Researcher: The target is a bacterial TrpR-like protein of the YerC/YecD family, and the binder is an 87-residue minibinder.

Target: MAESVTEPRVGGPEDVMALCEALLTLRDGEEMRRFLRDLTTPGEMQALAERWRVARLLAEGEKSYREISADTGVSTTTVTRVARFLTQEEHQGYRLVLDRLKEQG

Starting design: GLSKKEEEEFLLEVVAYAEELEPIMVRILRGIYGLSFSEVTAATDLFFARVDQIVDTIKDVEEAMEAAREALAEVIEIAIEEHRRRQ

Here is the predicted structure of the unmutated complex.
């Protein structure tokens, strides 16, 4: 992805890494919930939680995209967008976390 | 209809295309017309709601891509008109 002339003065790569470092200081889910609550609107938090639920359902591999959409109420395009990140995107953040959670179980 | 695999491939291709169109809309609305982030978010939501309708009714990739381009243009016009009414 090429850099855009509309790239913002704040919220760029350095600010994203600073946010990541802050997240790494949190000790448990309660601290995480409090910080995420301060960072987000209720709608933003819900959207994040929905994407994570969809990622988990996709990783199970038992339901089609449309079945997941029907079961969750999340749009088919959103399910598809999460599927692209799970399977095709370079970052693989969903897979990383899913793998770690399986090791804890 | 399409098999599960064929439908997933269709959805992946059309949605990827729609995601390529989204930054064009954002550049136009933010960069040219000066819409706020909340206005652009609303336009993005409307665009992807249109893409949902497209993938429900059209099963040919090229037809779905053309419909997505038409939806993009329509959403841009709507967003600009709404912005102008608030000025």
């Amino acid at each position: 992805m090429a850099e855009s002339v509309t790239e913002p003065r704040v919220g760029g790569p350095e600010d994203v890494m600073a946010l990541c470092e802050a997240l790494l200081t949190l000790r448990d889910g309660e601290e995480m919930r409090r910080f995420l609550r301060d960072l987000t609107t209720p709608g933003e938090m819900q959207a994040l939680a929905e994407r994570w639920r969809v990622a988990r359902l996709l990783a199970e591999g038992e339901k089609s995209y449309r079945e997941i959409s029907a079961d969750t109420g999340v749009s088919t395009t959103t399910v598809t967008r999460v599927a692209r990140f799970l399977t095709q995107e370079e970052h693989q953040g969903y897979r990383l976390v899913l793998d770690r959670l399986k090791e804890q179980g | 209809g399409l098999s599960k695999k064929e439908e997933e491939e269709f959805l992946l291709e059309v949605v990827a295309y729609a995601e390529e169109l989204e930054p064009i809309m954002v550049r136009i609305l933010r960069g040219i017309y000066g819409l706020s982030f909340s206005e652009v978010t609303a336009a993005t939501d409307l665009f992807f709601a249109r893409v949902d309708q497209i993938v429900d009714t059209i099963k040919d990739v090229e037809e779905a891509m053309e419909a997505a381009r038409e939806a993009l243009a329509e959403v841009i016009e709507i967003a600009i008109e709404e912005h102008r009414r608030r000025q």

Where do they meet?

Modeller: The binder's first two helices lie against a mostly helical site that includes the target's Ser64, Tyr65, Arg66, Thr76, Thr77, Thr80, Arg81 and Arg84. All structures and binding effects here are computed, not measured.

Researcher: What does isoleucine in place of the binder's Glu8 do?

Modeller: Predicted affinity falls sharply. Glu8, in helix 1, rests against the target's Tyr65. The variant cannot be placed reliably, so the cause is unclear.

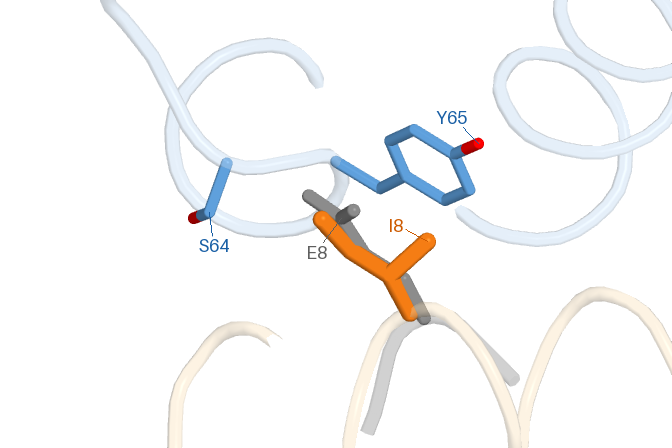
Isoleucine in place of Glu8 near Ser64 and Tyr65, with the old side chain gray, the new orange and target residues blue. Only one of the repeated predictions is pictured each time, with dashes for its possible hydrogen bonds; the text counts only contacts that most of the models share.

Researcher: And glutamate for Ile24, with tryptophan for Phe48?

Modeller: Predicted affinity rises, making this the working design. In helix 2, Phe48 touches only the target's Arg81, while the larger tryptophan also reaches Thr77. That plausibly contributes, though the mutations come together. Position 24 has no lasting contact either way.

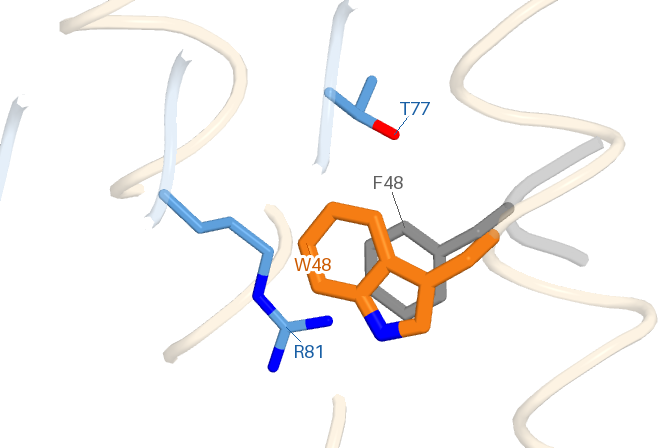
Tryptophan in place of Phe48, beside target Thr77 and Arg81.

Researcher: What about leucines for Glu7 and Ala16, aspartate for Glu19 and asparagine for Gly31?

Modeller: They are expected to hurt badly. Leu7 still touches the target's Arg66 but cannot form glutamate's salt bridge, a possible cause. Asp19 keeps the bridges to Arg81 and Arg84, position 16 stays against Arg84, and position 31 remains peripheral.

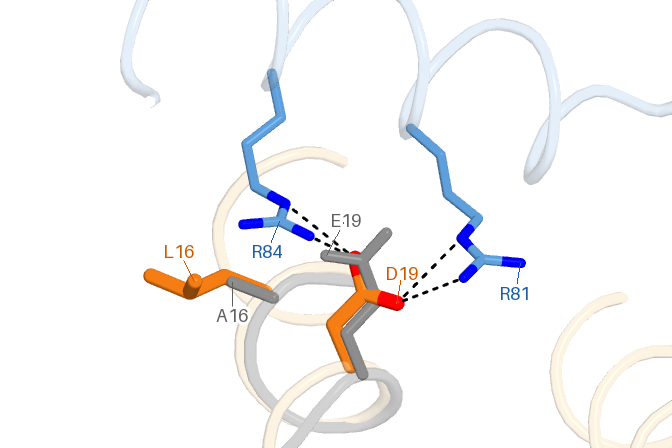
Aspartate for Glu19 and leucine for Ala16, with target Arg81 and Arg84.

Researcher: Tyrosine in place of Trp48?

Modeller: It is inferior by the score. Like phenylalanine, tyrosine meets the target's Arg81 but misses Thr77, suggesting that tryptophan's broader double ring matters.

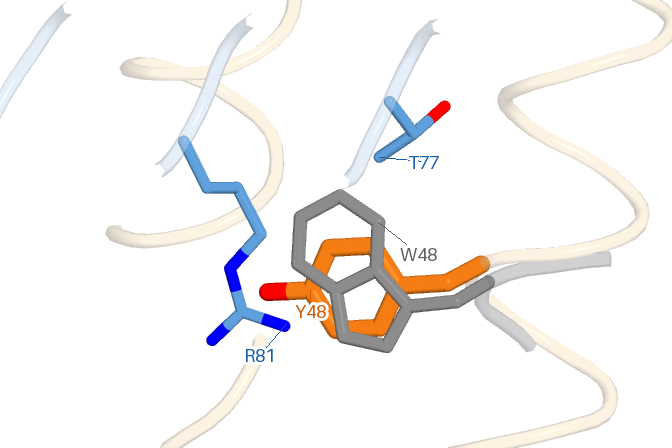
Tyrosine in place of Trp48, with target Thr77 and Arg81.

Researcher: Serine in place of Gly31?

Modeller: Predicted affinity is essentially unchanged, so glycine stays. At this spot in helix 1, either residue merely grazes the target's Val5.

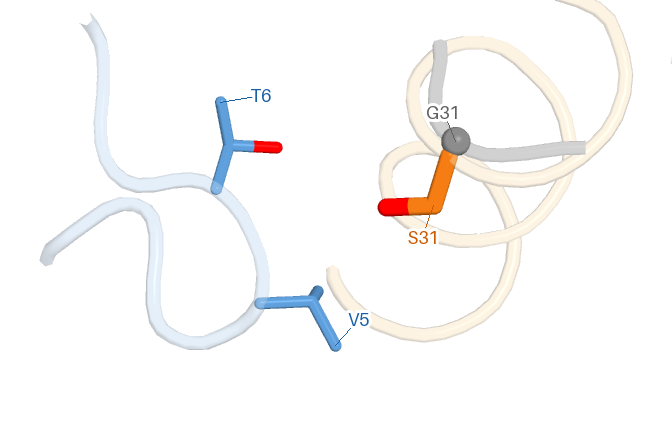
Serine in place of Gly31, near target Val5 and Thr6.

Researcher: Threonine for Asp56, in helix 2?

Modeller: That is expected to be a weaker binder. Aspartate pairs with the target's positively charged Arg66, whereas neutral threonine only brushes it.

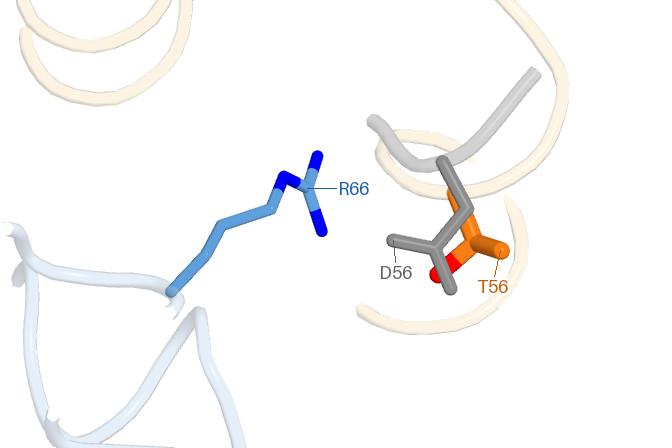
Threonine in place of Asp56, beside target Arg66.

Researcher: Aspartate in place of Glu7?

Modeller: Predicted affinity increases, and the working design adopts it. The salt bridge to the target's Arg66 persists. The binder's Glu8 gains a hydrogen bond to Tyr65's backbone, and Leu11 now touches Arg66. The shorter acid may let helix 1 settle closer.

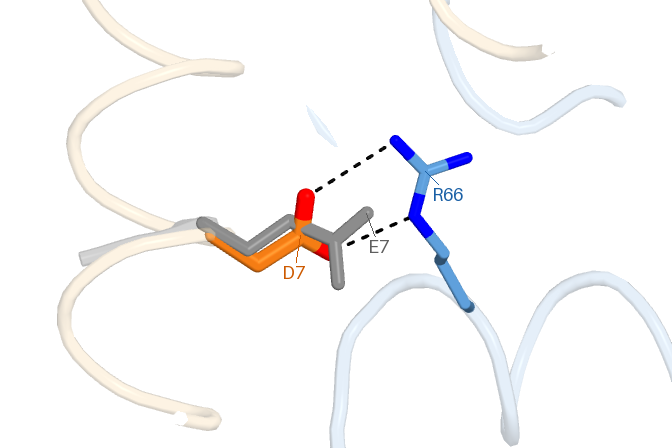
Aspartate in place of Glu7, beside target Arg66.

Researcher: The next step has isoleucine for Val15, lysine for Glu19, serine for Asp52 and aspartate for Lys59.

Modeller: Predicted affinity decreases steeply, and no trustworthy pose emerges. In the working design, Val15 nestles among the target's Thr77, Thr80 and Arg81, Asp52 hydrogen-bonds to Thr77, and Glu19 pairs with Arg81 and Arg84. Lysine at 19 could repel those arginines, outweighing any relief from removing Lys59's positive charge near Arg66.

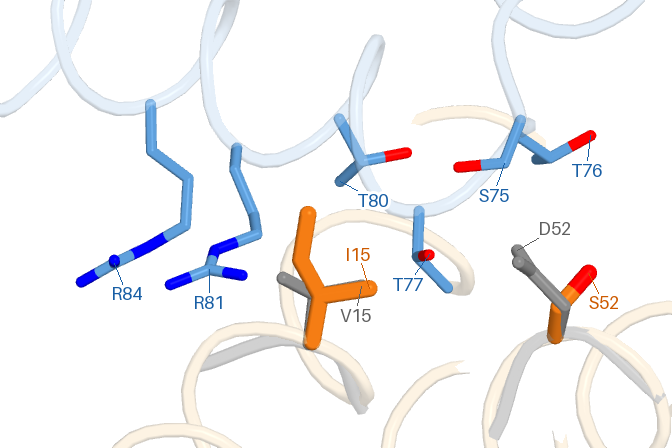
Isoleucine for Val15 and serine for Asp52, overlaid on the earlier pose near target Thr76, Thr77, Thr80 and Arg81.

Researcher: Isoleucine for Leu12, with phenylalanine for Ala16?

Modeller: The pair is expected to hurt. Leu12 spans the target's Tyr65, Thr80 and Arg84, but isoleucine, branched nearer the backbone, keeps only Tyr65. Phe16 adds Gln88 to its Arg84 contact, and salt bridges appear elsewhere, apparently without making up for the lost packing.

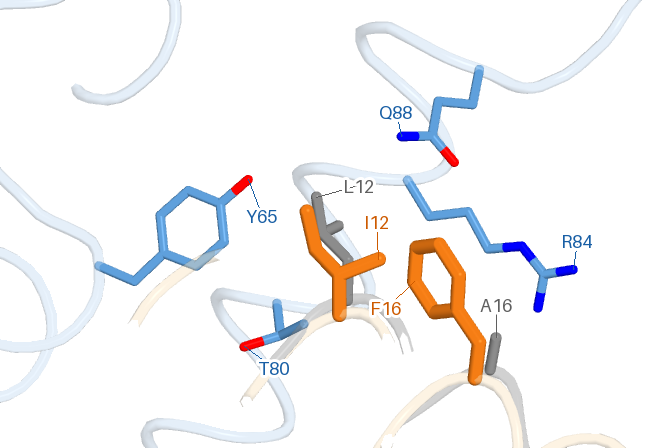
Isoleucine for Leu12 and phenylalanine for Ala16, with target Tyr65, Thr80, Arg84 and Gln88.

Researcher: Aspartate for Glu8, phenylalanine for Leu11, tyrosine for Leu12 and proline for Glu22?

Modeller: Predicted affinity falls. Asp8 and Phe11 retain their positions' contacts, but Tyr12 trades the target's Tyr65 and Thr80 for a hydrogen bond to Thr87. Pro22 gives up the salt bridge to Arg81 and may distort helix 1. Helix 2 also loses hydrogen bonds to the target.

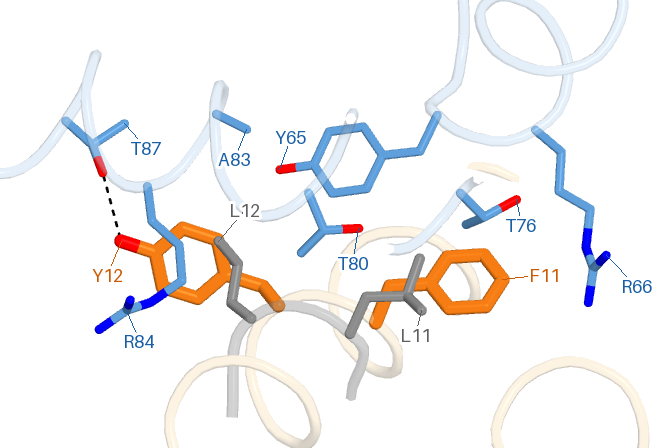
Phenylalanine for Leu11 and tyrosine for Leu12, with target Tyr65, Arg66, Thr80, Arg84 and Thr87.

Researcher: Arginine for Lys4, phenylalanine for Glu8, isoleucine for Leu12 and aspartate for Glu22?

Modeller: This is expected to be a much weaker binder. Without a dependable pose, the cause is uncertain. All four original residues contact the target, and phenylalanine's side chain cannot supply Glu8's hydrogen bond to Tyr65.

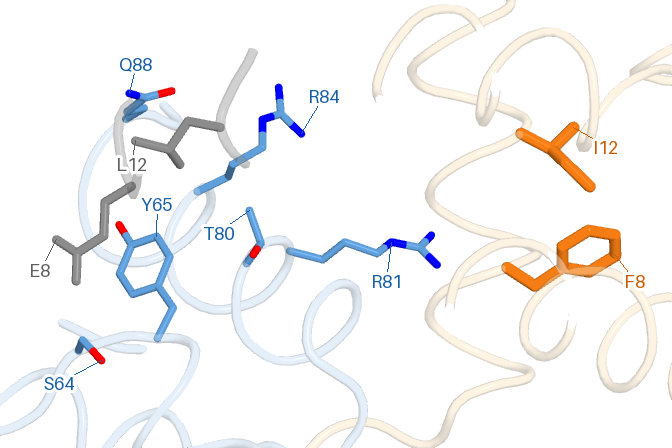
Isoleucine for Leu12 and phenylalanine for Glu8, overlaid on the earlier pose near target Ser64, Tyr65, Thr80 and Arg84.

Researcher: Threonine in place of Asp7?

Modeller: Predicted affinity decreases. The salt bridge to the target's Arg66 disappears, along with the contacts Glu8 and Leu11 gained when aspartate arrived. A short side chain seems insufficient without the charge.

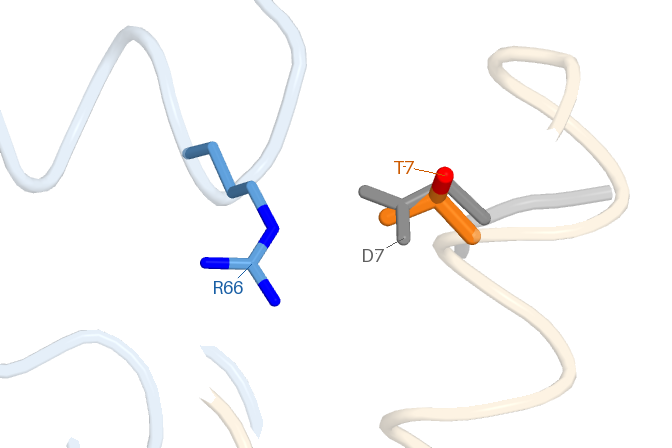
Threonine in place of Asp7, beside target Arg66.

Researcher: Arginine for Glu8, with glutamate for Val55?

Modeller: That is far inferior by the score. Arg8 still touches the target's Tyr65 but loses the hydrogen bond. Glu55 keeps its backbone hydrogen bond to Arg66 and adds a bond to Thr77, while the binder's Val15 loses Thr77. Either mutation could be responsible.

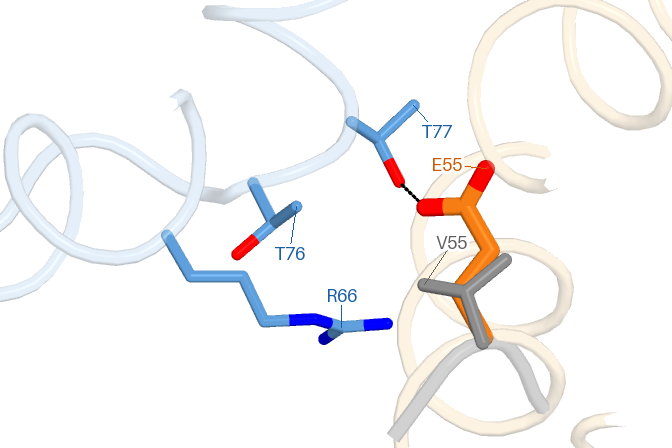
Glutamate in place of Val55, with target Arg66, Thr76 and Thr77.

Researcher: Valine for Lys4, glycine for Ala16, glutamate for Pro23 and tryptophan for Phe37?

Modeller: They are expected to help, and all four enter the working design. The contacts hardly explain it. Val4 and Gly16 have looser contact with the target's Ser64 and Arg84 respectively, Trp37 skims Pro8, and Glu23 has no steady partner. The binder's Glu8 gains Ser64 while Leu12 loses Thr80. Removing a proline might steady helix 1.

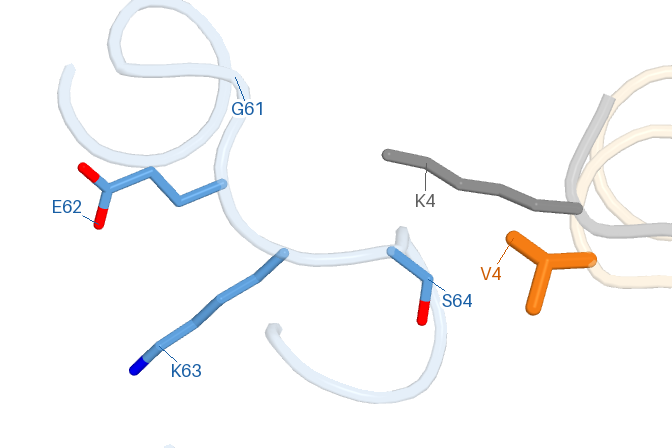
Valine in place of Lys4, near target Lys63 and Ser64.

Researcher: Lysine in place of Leu11?

Modeller: Predicted affinity falls. Leucine fits against the target's Tyr65, Arg66 and Thr76. Lysine loses that packing and puts a positive charge beside Arg66, which probably explains why the binder's Asp7, Val55 and Asp56 also lose contacts with that arginine.

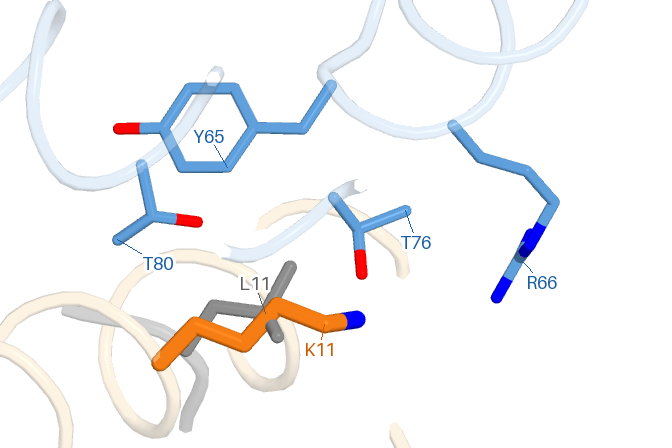
Lysine in place of Leu11, with target Tyr65, Arg66, Thr76 and Thr80.

Researcher: Arginine for Glu19, valine for Glu22, threonine for Val51 and glutamate for Asp52?

Modeller: The result is expected to be a weaker binder. Thr51 keeps touching the target's Thr77, and the longer Glu52 extends to Ser75 and hydrogen-bonds to Thr76 as well. However, positions 19 and 22 lose their salt bridges to the Arg81 and Arg84 patch, likely the greater effect.

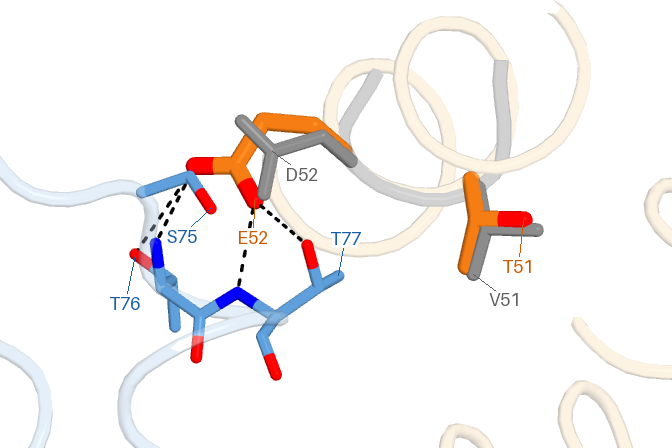
Glutamate for Asp52 and threonine for Val51, with target Ser75, Thr76 and Thr77.

Researcher: Aspartate for Leu11, with leucine for Asp56?

Modeller: It is inferior by the score. Asp11 forms a salt bridge to the target's Arg66 and touches Thr80, but abandons Tyr65 and Thr76. Leu56 makes no steady contact, and Asp7 loses its bridge too. One new charge pair seems a poor trade.

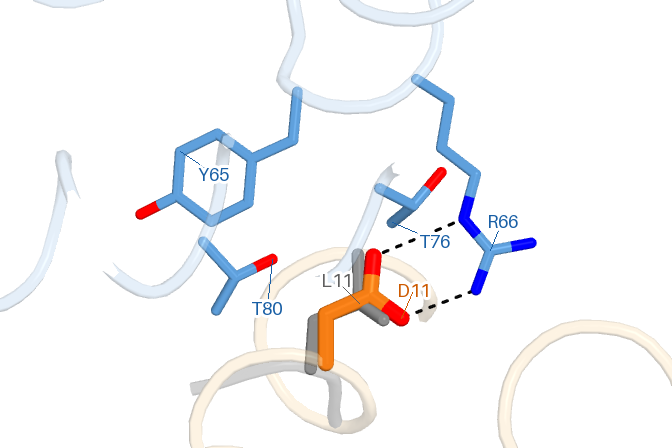
Aspartate in place of Leu11, with target Tyr65, Arg66, Thr76 and Thr80.

Researcher: Glutamine for Glu8, with glutamate for Asp56?

Modeller: Predicted affinity holds about level, and the working design stands. Gln8 preserves the contacts with the target's Ser64 and Tyr65, hydrogen bond included, so charge seems dispensable there. Glu56 keeps the Arg66 salt bridge and adds a hydrogen bond to Thr76, while Asp52 loses one to Thr77's backbone.

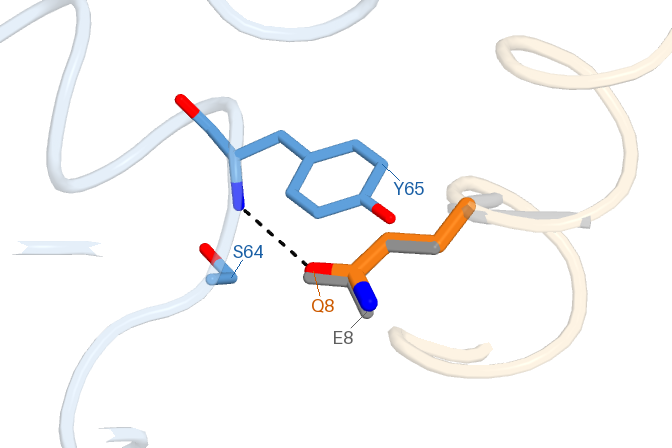
Glutamine in place of Glu8, with target Ser64 and Tyr65.

Researcher: Aspartate for both Glu8 and Glu22, tyrosine for Val15 and leucine for Glu19?

Modeller: Predicted affinity decreases greatly. Asp8 keeps its contacts, but Leu19 and the shortened Asp22 form no salt bridges with the target's arginines. Bulky Tyr15 exchanges Thr77 for Arg84 and may crowd the binder's Trp48, which loses Arg81.

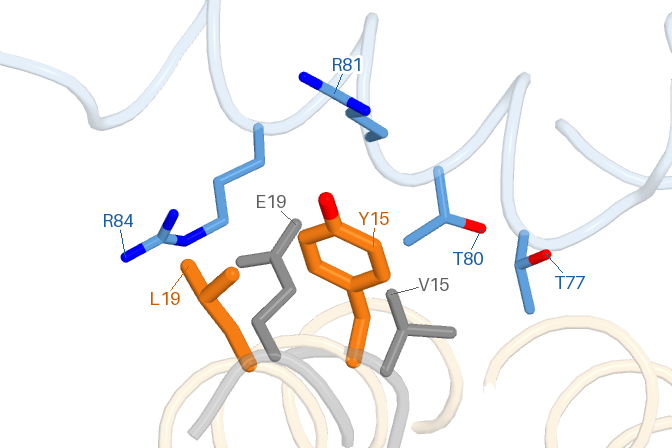
Tyrosine for Val15 and leucine for Glu19, with target Thr77, Thr80, Arg81 and Arg84.

Researcher: Which design comes out best overall?

Modeller: The working design carrying Val4, Asp7, Gly16, Glu23, Glu24, Trp37 and Trp48. It is far superior to the start by the score, with a confidently predicted interface.

Final design: GLSVKEDEEFLLEVVGYAEELEEEMVRILRGIYGLSWSEVTAATDLFWARVDQIVDTIKDVEEAMEAAREALAEVIEIAIEEHRRRQ

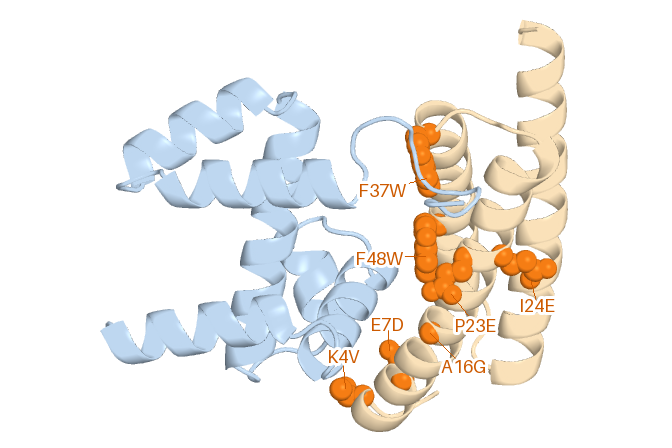
The final complex, with the target pale blue, the binder pale orange and side chains changed from the start as orange spheres.

Researcher: What does this target want from a binder?

Modeller: The predictions favor acids around a nonpolar center. The target's Arg66 pairs with binder positions 7, preferably aspartate, and 56, where either acid appears to serve. Its Arg81 and Arg84 favor an acid at 19, supported by Glu22, though those positions change only alongside others.

Between these patches, the predictions favor the binder's Leu11, Leu12 and Val15 against Tyr65 and the threonines, and tryptophan at 48 spanning Thr77 and Arg81. Position 8 seems to need a polar side chain that hydrogen-bonds to Tyr65's backbone, while Asp52 bonds to Thr77. They disfavor removing the arginines' acidic partners, adding positive charge beside them, charging position 11, or putting a hydrophobic side chain at 8.